Side-chain replacements in a minibinder against a Paenibacillus thioredoxin-like fold protein

The starting design was a 64-residue minibinder that laid two helices, and the loop between them, against a thioredoxin-like fold domain-containing protein from Paenibacillus. All structures and binding changes here were computed, not measured, and reflect how a predictive model rated each variant's interface.

Target sequence: MHSVQEEKDHRRFLKQTIEHFKLGNYFPEELILLAKSDPVSFEWMRHTEHGTIVFLMSTGCSACNMDYAVSFMNSQPGFNYCILFEGSRESVEELRSELNPQVRIHRCETAKLQAQLNVNAVPYAIVLNKVGQAVGADIFDKIANLNRAAAPLIRVYHNLNPDK

Starting design: GLEDLTLEQLFKLLDRLNRLFIDEAEKVANNPSINMKRFKRISEAYFYTQGYIQFLQRLKRAAQ

Folding the sequences together gives this model.
């Protein structure tokens, strides 16, 4: 039998829970990334060889360590990458100059993404299979969380390419 | 429920859920046409347990 205090603690837990992108769902074909902007297409995510990892990042986020994302991308070159980045236009261009040109980068407002993706935290990774369905998703304030979220895609990739 | 488990028991449960989750996610990654019901249920249990552990850890830090 639970006390009244335990019931209040449980309700407080539920209110404070990180909201996650719904696994098994497709990443949206289009997103409105900035106020008063045309939707941006992500239909290409439905037709990839090995899948896609989407990073949600913000310059206003002290836990947003781009080094974790960069290290991961360098260690896993077989996937497609998309960075949805909240920052000034200058910050986005600096980031673009530091990354492989095949990495897709879009400037965004995280509030608009949170409404469309049901995600209330950054830094966040969404791991998509080759048809754009989510098979992993989590915050990645530690590299271990990113590795765990991506493990299903890494396992499939390794099974198909055992020499790599 | 989860409130009946120690933190050690919660970590063991999370580890078990993680293994189940990864196995189901691999099946979805290999064959997008399979029924998603089991994968979605396991993923929900995993995230619920993870969130509860994080909540308890915040309470412990606040008490220090």
């Amino acid at each position: 039998m639970h006390s009244v205090q335990e019931e209040k603690d449980h309700r407080r837990f539920l209110k404070q829970t990180i909201e996650h992108f719904k696994l098994g769902n497709y990443f949206p074909e289009e997103l409105i990334l900035l106020a008063k902007s045309d939707p941006v297409s992500f239909e290409w995510m439905r037709h990839t060889e090995h899948g896609t990892i989407v990073f949600l990042m913000s310059t206003g986020c002290s836990a947003c360590n781009m080094d974790y994302a960069v290290s991961f991308m360098n260690s896993q070159p077989g996937f497609n990458y998309c960075i949805l980045f909240e920052g000034s236009r200058e910050s986005v261009e600096e980031l673009r100059s530091e990354l492989n040109p095949q990495v897709r980068i879009h400037r965004c407002e995280t509030a608009k993404l949170q409404a469309q993706l049901n995600v209330n935290a950054v830094p966040y990774a969404i791991v998509l299979n080759k048809v754009g369905q989510a098979v992993g998703a989590d915050i990645f304030d530690k590299i271990a969380n990113l590795n765990r979220a991506a493990a299903p895609l890494i396992r499939v990739y390794h099974n198909l390419n055992p020499d790599k | 429920g989860l409130e009946d488990l120690t933190l050690e028991q919660l970590f063991k449960l999370l580890d078990r859920l993680n293994r189940l989750f990864i196995d189901e996610a691999e099946k979805v990654a290999n064959n997008p046409s399979i029924n998603m019901k089991r994968f979605k249920r396991i993923s929900e249990a995993y995230f619920y347990t993870q969130g509860y552990i994080q909540f308890l850890q915040r309470l412990k830090r606040a008490a220090q």

On the binder's first helix, Asp23 and Glu26 formed salt bridges with target Arg155, while Ala25 and Val28 rested against target Pro152 and Val135, respectively. Binder Phe21, together with Phe39, Ser43 and Phe47 of the second helix, surrounded target Leu23. Farther along that helix, Tyr48, Tyr52 and Phe55 gathered around target Phe13. Each trial altered the running best, initially this design, and only improvements were carried forward.

Trial 1 changed tyrosine 46 to phenylalanine in the binder's second helix and was predicted to be tolerated, with no real change. Removing the hydroxyl removed a hydrogen bond to target Arg148 and left the ring without a lasting partner. That bond apparently contributed little, and the starting design remained the running best.

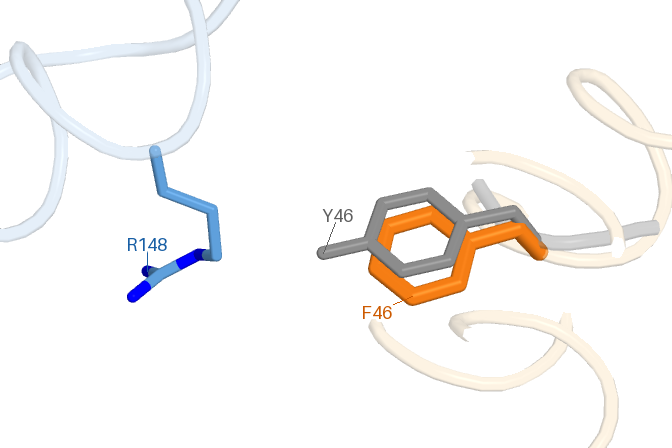
Tyrosine 46 to phenylalanine beside target Arg148, with the old side chain in gray, the new one in orange and the target in blue. Here and below, any dashes link polar atoms that lie close in one sampled model; the description keeps to bonds found in a majority of the models.

Trial 2, glutamine 50 to arginine in the second helix, was predicted to be advantageous. Glutamine had only grazed target His20, Asp138 and Arg148. The longer, positively charged arginine formed a salt bridge with Asp138, which presumably outweighed its closeness to the like charge of Arg148. Contacts also appeared elsewhere, including a hydrogen bond from binder Glu44 to target His20. Arg50 entered the running best.

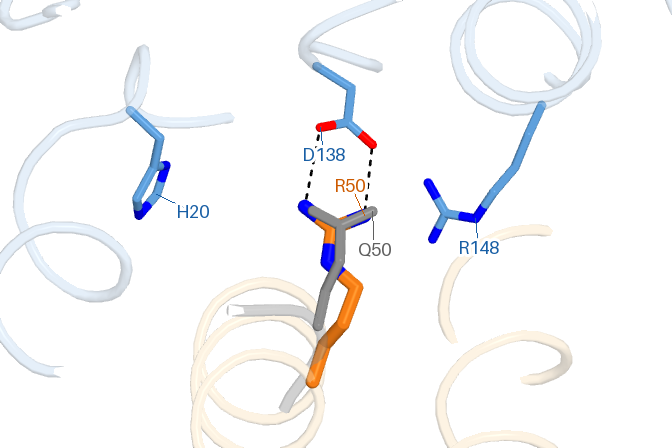
Glutamine 50 to arginine, with target His20, Asp138 and Arg148.

In trial 3, serine 43 to methionine in the second helix was predicted to be severely damaging. The small serine had fitted against target Leu23, whereas the methionine variant could not be placed reliably on the target. Crowding is a reasonable inference, although there were no trustworthy new contacts to confirm it.

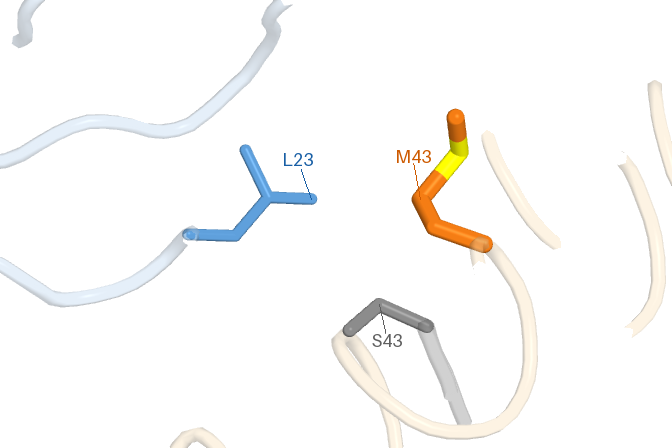
Serine 43 to methionine, with target Leu23.

Trial 4 combined phenylalanine 21 to isoleucine in the first helix with phenylalanine 39 to lysine in the second, and was predicted to be very damaging. Both rings had lain against target Leu23, and Phe39 had also covered target Gly24 and Val135. Both new side chains scarcely reached Leu23, and binder Phe47 lost its contact there too. Putting a charge on this nonpolar patch was the likelier problem, but the replacements were not tested separately.

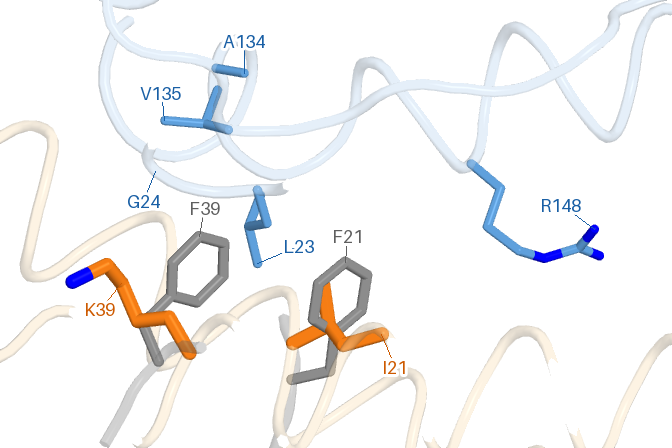
Phenylalanine 39 to lysine and phenylalanine 21 to isoleucine, with target Leu23, Gly24, Ala134, Val135 and Arg148.

Trial 5 made two second-helix replacements, lysine 40 to tryptophan and tyrosine 46 to asparagine, which together were predicted to be highly damaging. Lys40 had leaned on target Gly24 and hydrogen-bonded to target Asn25, while Tyr46 had engaged target Arg148. No dependable arrangement of the complex emerged afterward. A bulky tryptophan may fit poorly against that target loop, though losing the ring at position 46 could also have mattered.

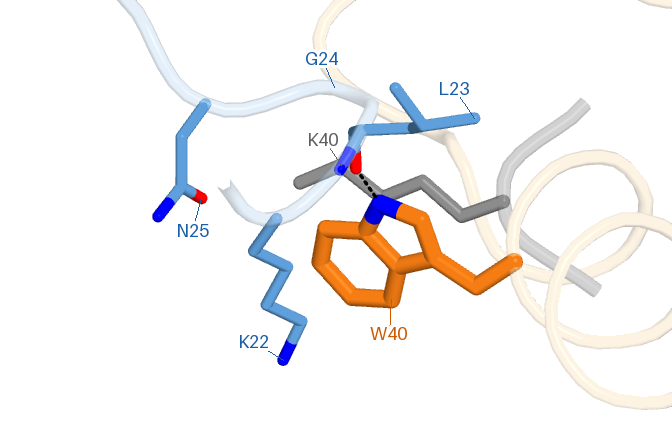
Lysine 40 to tryptophan, with target Lys22, Leu23, Gly24 and Asn25.

Changing arginine 50 to lysine in trial 6 was predicted to be damaging. Lysine kept the salt bridge to target Asp138 and avoided the close approach to target Arg148, so the contacts did not explain the loss. Arginine's broad guanidinium group may pair with this carboxylate better than lysine's amine does.

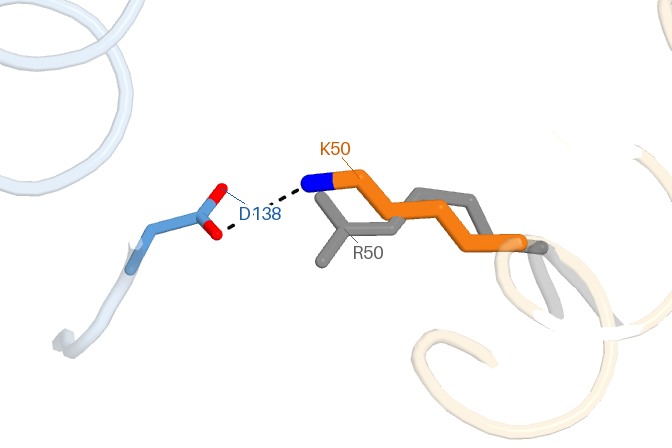
Arginine 50 to lysine, with target Asp138.

Trial 7 paired methionine 36 to valine, in the connecting loop, with leucine 59 to glutamate, late in the second helix, and was predicted to be strongly advantageous. Met36 had rested on target Gln133, while valine only brushed it and target Gly24. Leu59 had touched target Glu6, while glutamate found no consistent partner. Elsewhere, binder Tyr48 moved from target Thr17 to Leu14, binder Tyr52 gained target His10, and binder Ile22 and Asp23 let go of target Arg155. The local contacts did not account for the gain, but the wider changes suggest that the binder settled differently. Both replacements were carried forward, and neither can be credited alone.

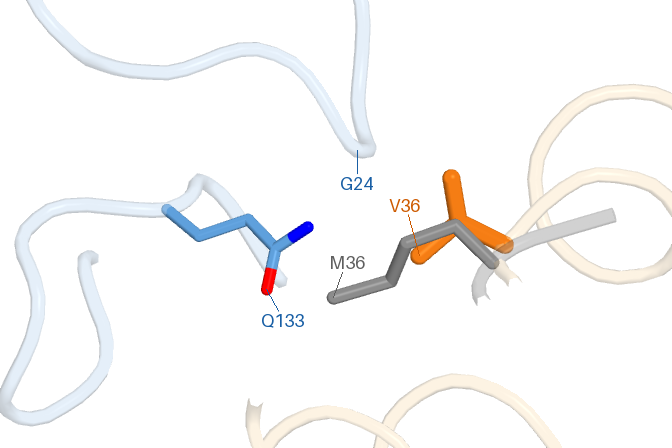
Methionine 36 to valine, with target Gly24 and Gln133.

In trial 8, valine 28 to glutamine in the first helix and lysine 40 to serine in the second were jointly predicted to be severely damaging. Gln28 kept the backbone hydrogen bond to target Asn129 but traded packing against target Gln133 and Val135 for a hydrogen bond to Gln133. Ser40 bonded to the backbone of target Leu23 in place of lysine's contacts with Gly24 and Asn25, and binder Phe47 came away from Leu23. New hydrogen bonds seemingly could not repay the lost packing, perhaps because polar groups must shed water to form them.

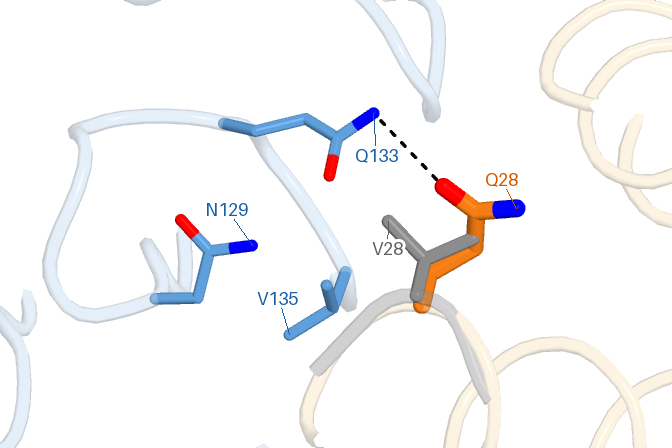
Valine 28 to glutamine, with target Asn129, Gln133 and Val135.

Trial 9 returned arginine 50 to glutamine and was predicted to be damaging. The salt bridge to target Asp138 disappeared, and glutamine made no persistent contact in its place. The charge pair thus seemed to remain useful alongside binder Val36 and Glu59.

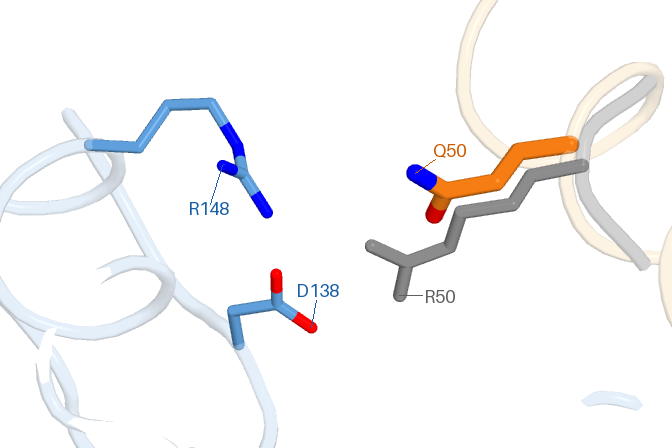
Arginine 50 to glutamine, with target Asp138 and Arg148.

Trial 10, glutamate 3 to isoleucine in the binder's N-terminal loop, was predicted to be tolerated without benefit. A backbone hydrogen bond to target His2 gave way to packing against target His2, Glu6 and His10, and binder Tyr48 gained a hydrogen bond to His10. The exchange appeared roughly even, and Glu3 stayed.

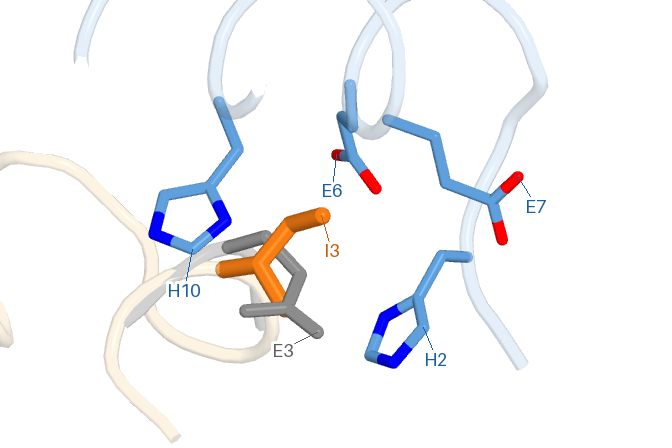
Glutamate 3 to isoleucine, with target His2, Glu6, Glu7 and His10.

Serine 43 to alanine, in trial 11, was predicted to be neutral and was not kept. Alanine sat against target Leu23 as serine had. Set beside the methionine result, this suggests that small size mattered here and that the hydroxyl was dispensable.

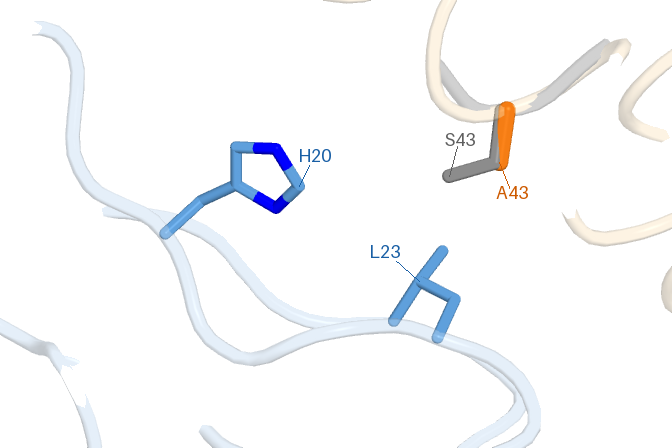
Serine 43 to alanine, with target His20 and Leu23.

Trial 12 introduced phenylalanine 21 to arginine along with valine 36 to tyrosine, a combination predicted to be damaging. Arginine hardly met target Leu23, where the ring had packed, while tyrosine made fuller contact with target Gly24 and Gln133 than valine had. A charge near the leucine or extra bulk in the binder's loop could have been responsible, and the trial could not distinguish them.

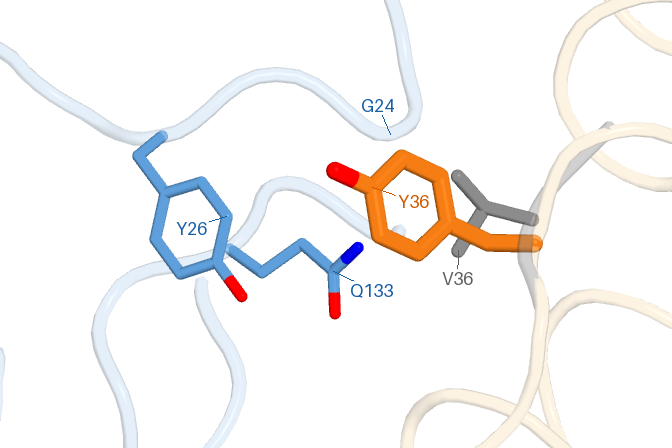
Valine 36 to tyrosine, with target Gly24, Tyr26 and Gln133.

In trial 13, isoleucine 22 to leucine in the first helix was predicted to be tolerated, leaving the running best unchanged. Isoleucine had only skimmed target Arg155, whereas leucine settled against target Pro152. The two similarly sized hydrophobic side chains appeared interchangeable despite their different contacts.

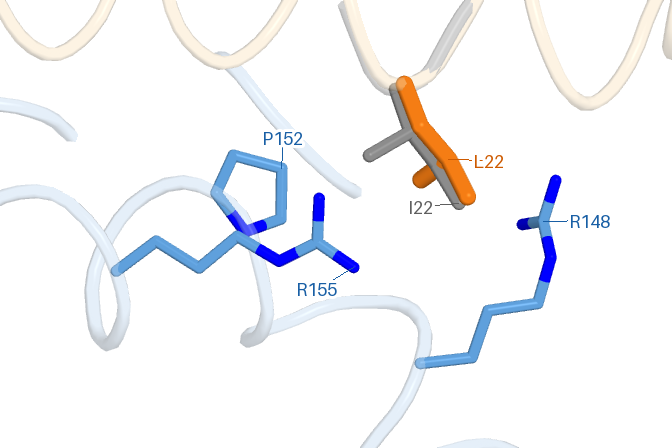
Isoleucine 22 to leucine, with target Arg148, Pro152 and Arg155.

Trial 14 changed phenylalanine 55 to leucine in the second helix and was predicted to be neutral. Leucine preserved the packing against target Phe13, suggesting that an aromatic ring was not required. Binder Gln54 and Glu59 picked up contacts with target Thr17 and His10, respectively, while binder Tyr52 lost His10. The running best retained Phe55.

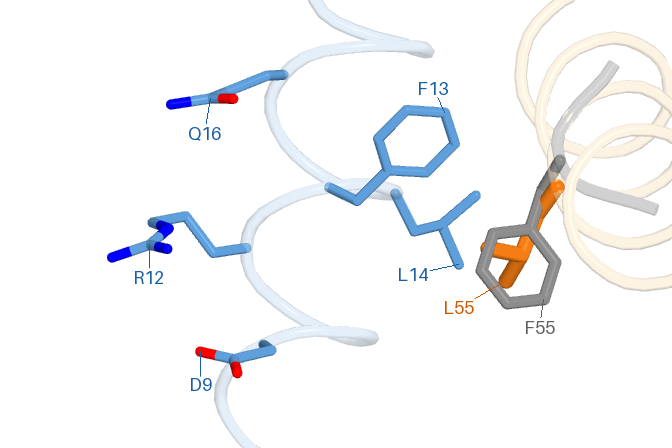
Phenylalanine 55 to leucine, with target Asp9, Arg12, Phe13, Leu14 and Gln16.

Trial 15, phenylalanine 21 to methionine, was predicted to be advantageous and gave a new running best. Methionine made only glancing contact with target Leu23, less than the ring had, so the contacts offered no explanation. A flexible, uncharged side chain may simply have been easier to accommodate. Isoleucine and arginine had loosened the same contact, so that loosening alone probably did not cause the losses in trials 4 and 12.

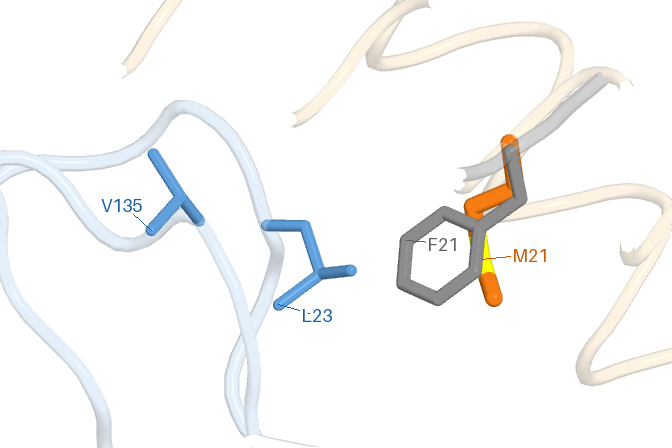
Phenylalanine 21 to methionine, with target Leu23 and Val135.

Trial 16 repeated arginine 50 to glutamine, now with binder Met21 present, and was again predicted to be damaging. The salt bridge with target Asp138 dwindled to a marginal touch, consistent with a shorter, neutral amide being a poorer partner for that carboxylate.

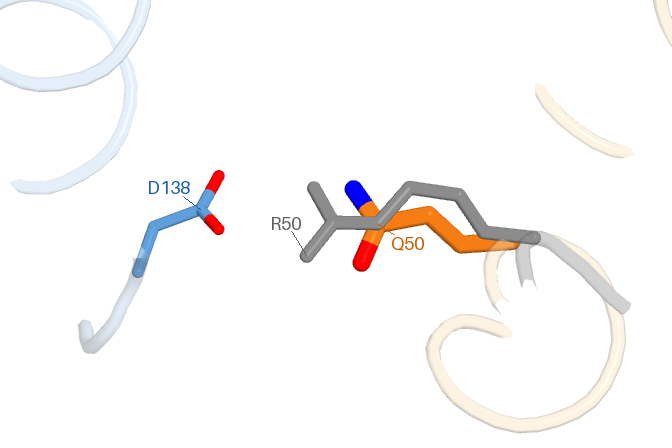
Arginine 50 to glutamine, with target Asp138.

In trial 17, serine 33 to glycine in the connecting loop was predicted to be tolerated, with no gain, and was not adopted. Serine had no regular target partner, and glycine came just within reach of target Gln133. This side chain seemed peripheral to the interface.

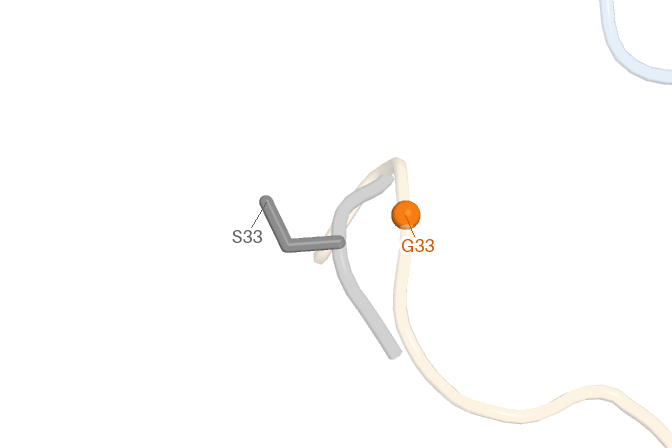
Serine 33 to glycine, with no target residue near enough to be drawn.

Trial 18 changed alanine 29 to serine in the first helix and was predicted to be damaging. Alanine's methyl group had nestled against target Val156. Serine instead hydrogen-bonded to target Asn129, while binder Val28 lost both its backbone bond to Asn129 and its packing against target Val135. The hydroxyl may have competed with its neighbor, at a cost that new contacts from binder Asn18 and Ile22 did not offset.

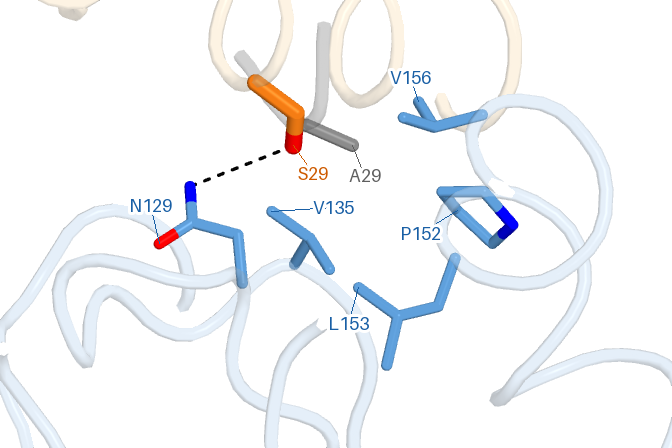
Alanine 29 to serine, with target Asn129, Val135, Pro152, Leu153 and Val156.

The overall best was the design from trial 15, carrying phenylalanine 21 to methionine, methionine 36 to valine, glutamine 50 to arginine and leucine 59 to glutamate. Together these were predicted to be strongly advantageous over the start, and the interface was modelled with confidence. In this complex, binder Glu59 formed a salt bridge with target Arg12, although it also lay near the like charge of target Asp9.

Final design: GLEDLTLEQLFKLLDRLNRLMIDEAEKVANNPSINVKRFKRISEAYFYTRGYIQFLQREKRAAQ

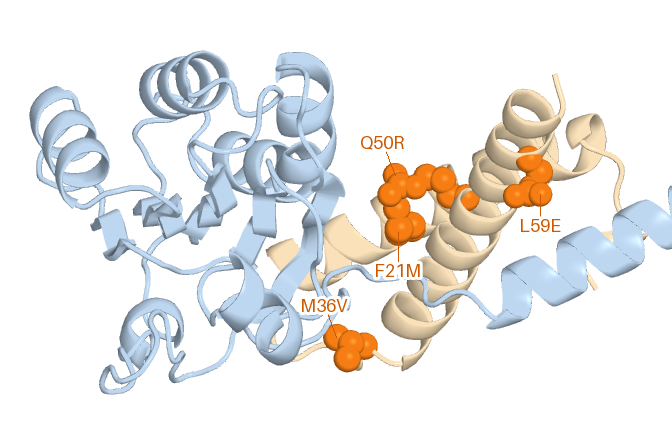
The whole final complex, with the target in pale blue, the binder in pale orange and the side chains that differ from the start as orange spheres.

Against this target, the predictions favor a binder that covers the nonpolar patches and pairs with nearby charges. In the best design, binder Phe39 and Phe47 covered target Leu23, binder Tyr48, Tyr52 and Phe55 covered target Phe13, and binder Ala25, Val28 and Ala29 fitted the surface formed by target Val135, Pro152 and Val156. Binder Glu26 and Glu44 paired with target Arg155 and Lys22, though neither was varied.

Single replacements give the firmest guidance. They favor arginine at binder position 50, opposite target Asp138, over lysine or glutamine, along with methionine at 21, alanine at 29, a small serine or alanine at 43, and a hydrophobic phenylalanine or leucine at 55. Binder Val36 and Glu59 are supported only as a pair. The predictions argue against bulk at 43 and a hydroxyl at 29. Less certainly, since the evidence came from paired replacements, they also argue against a charge at 21 or 39, a polar side chain at 28, and giving up lysine at 40.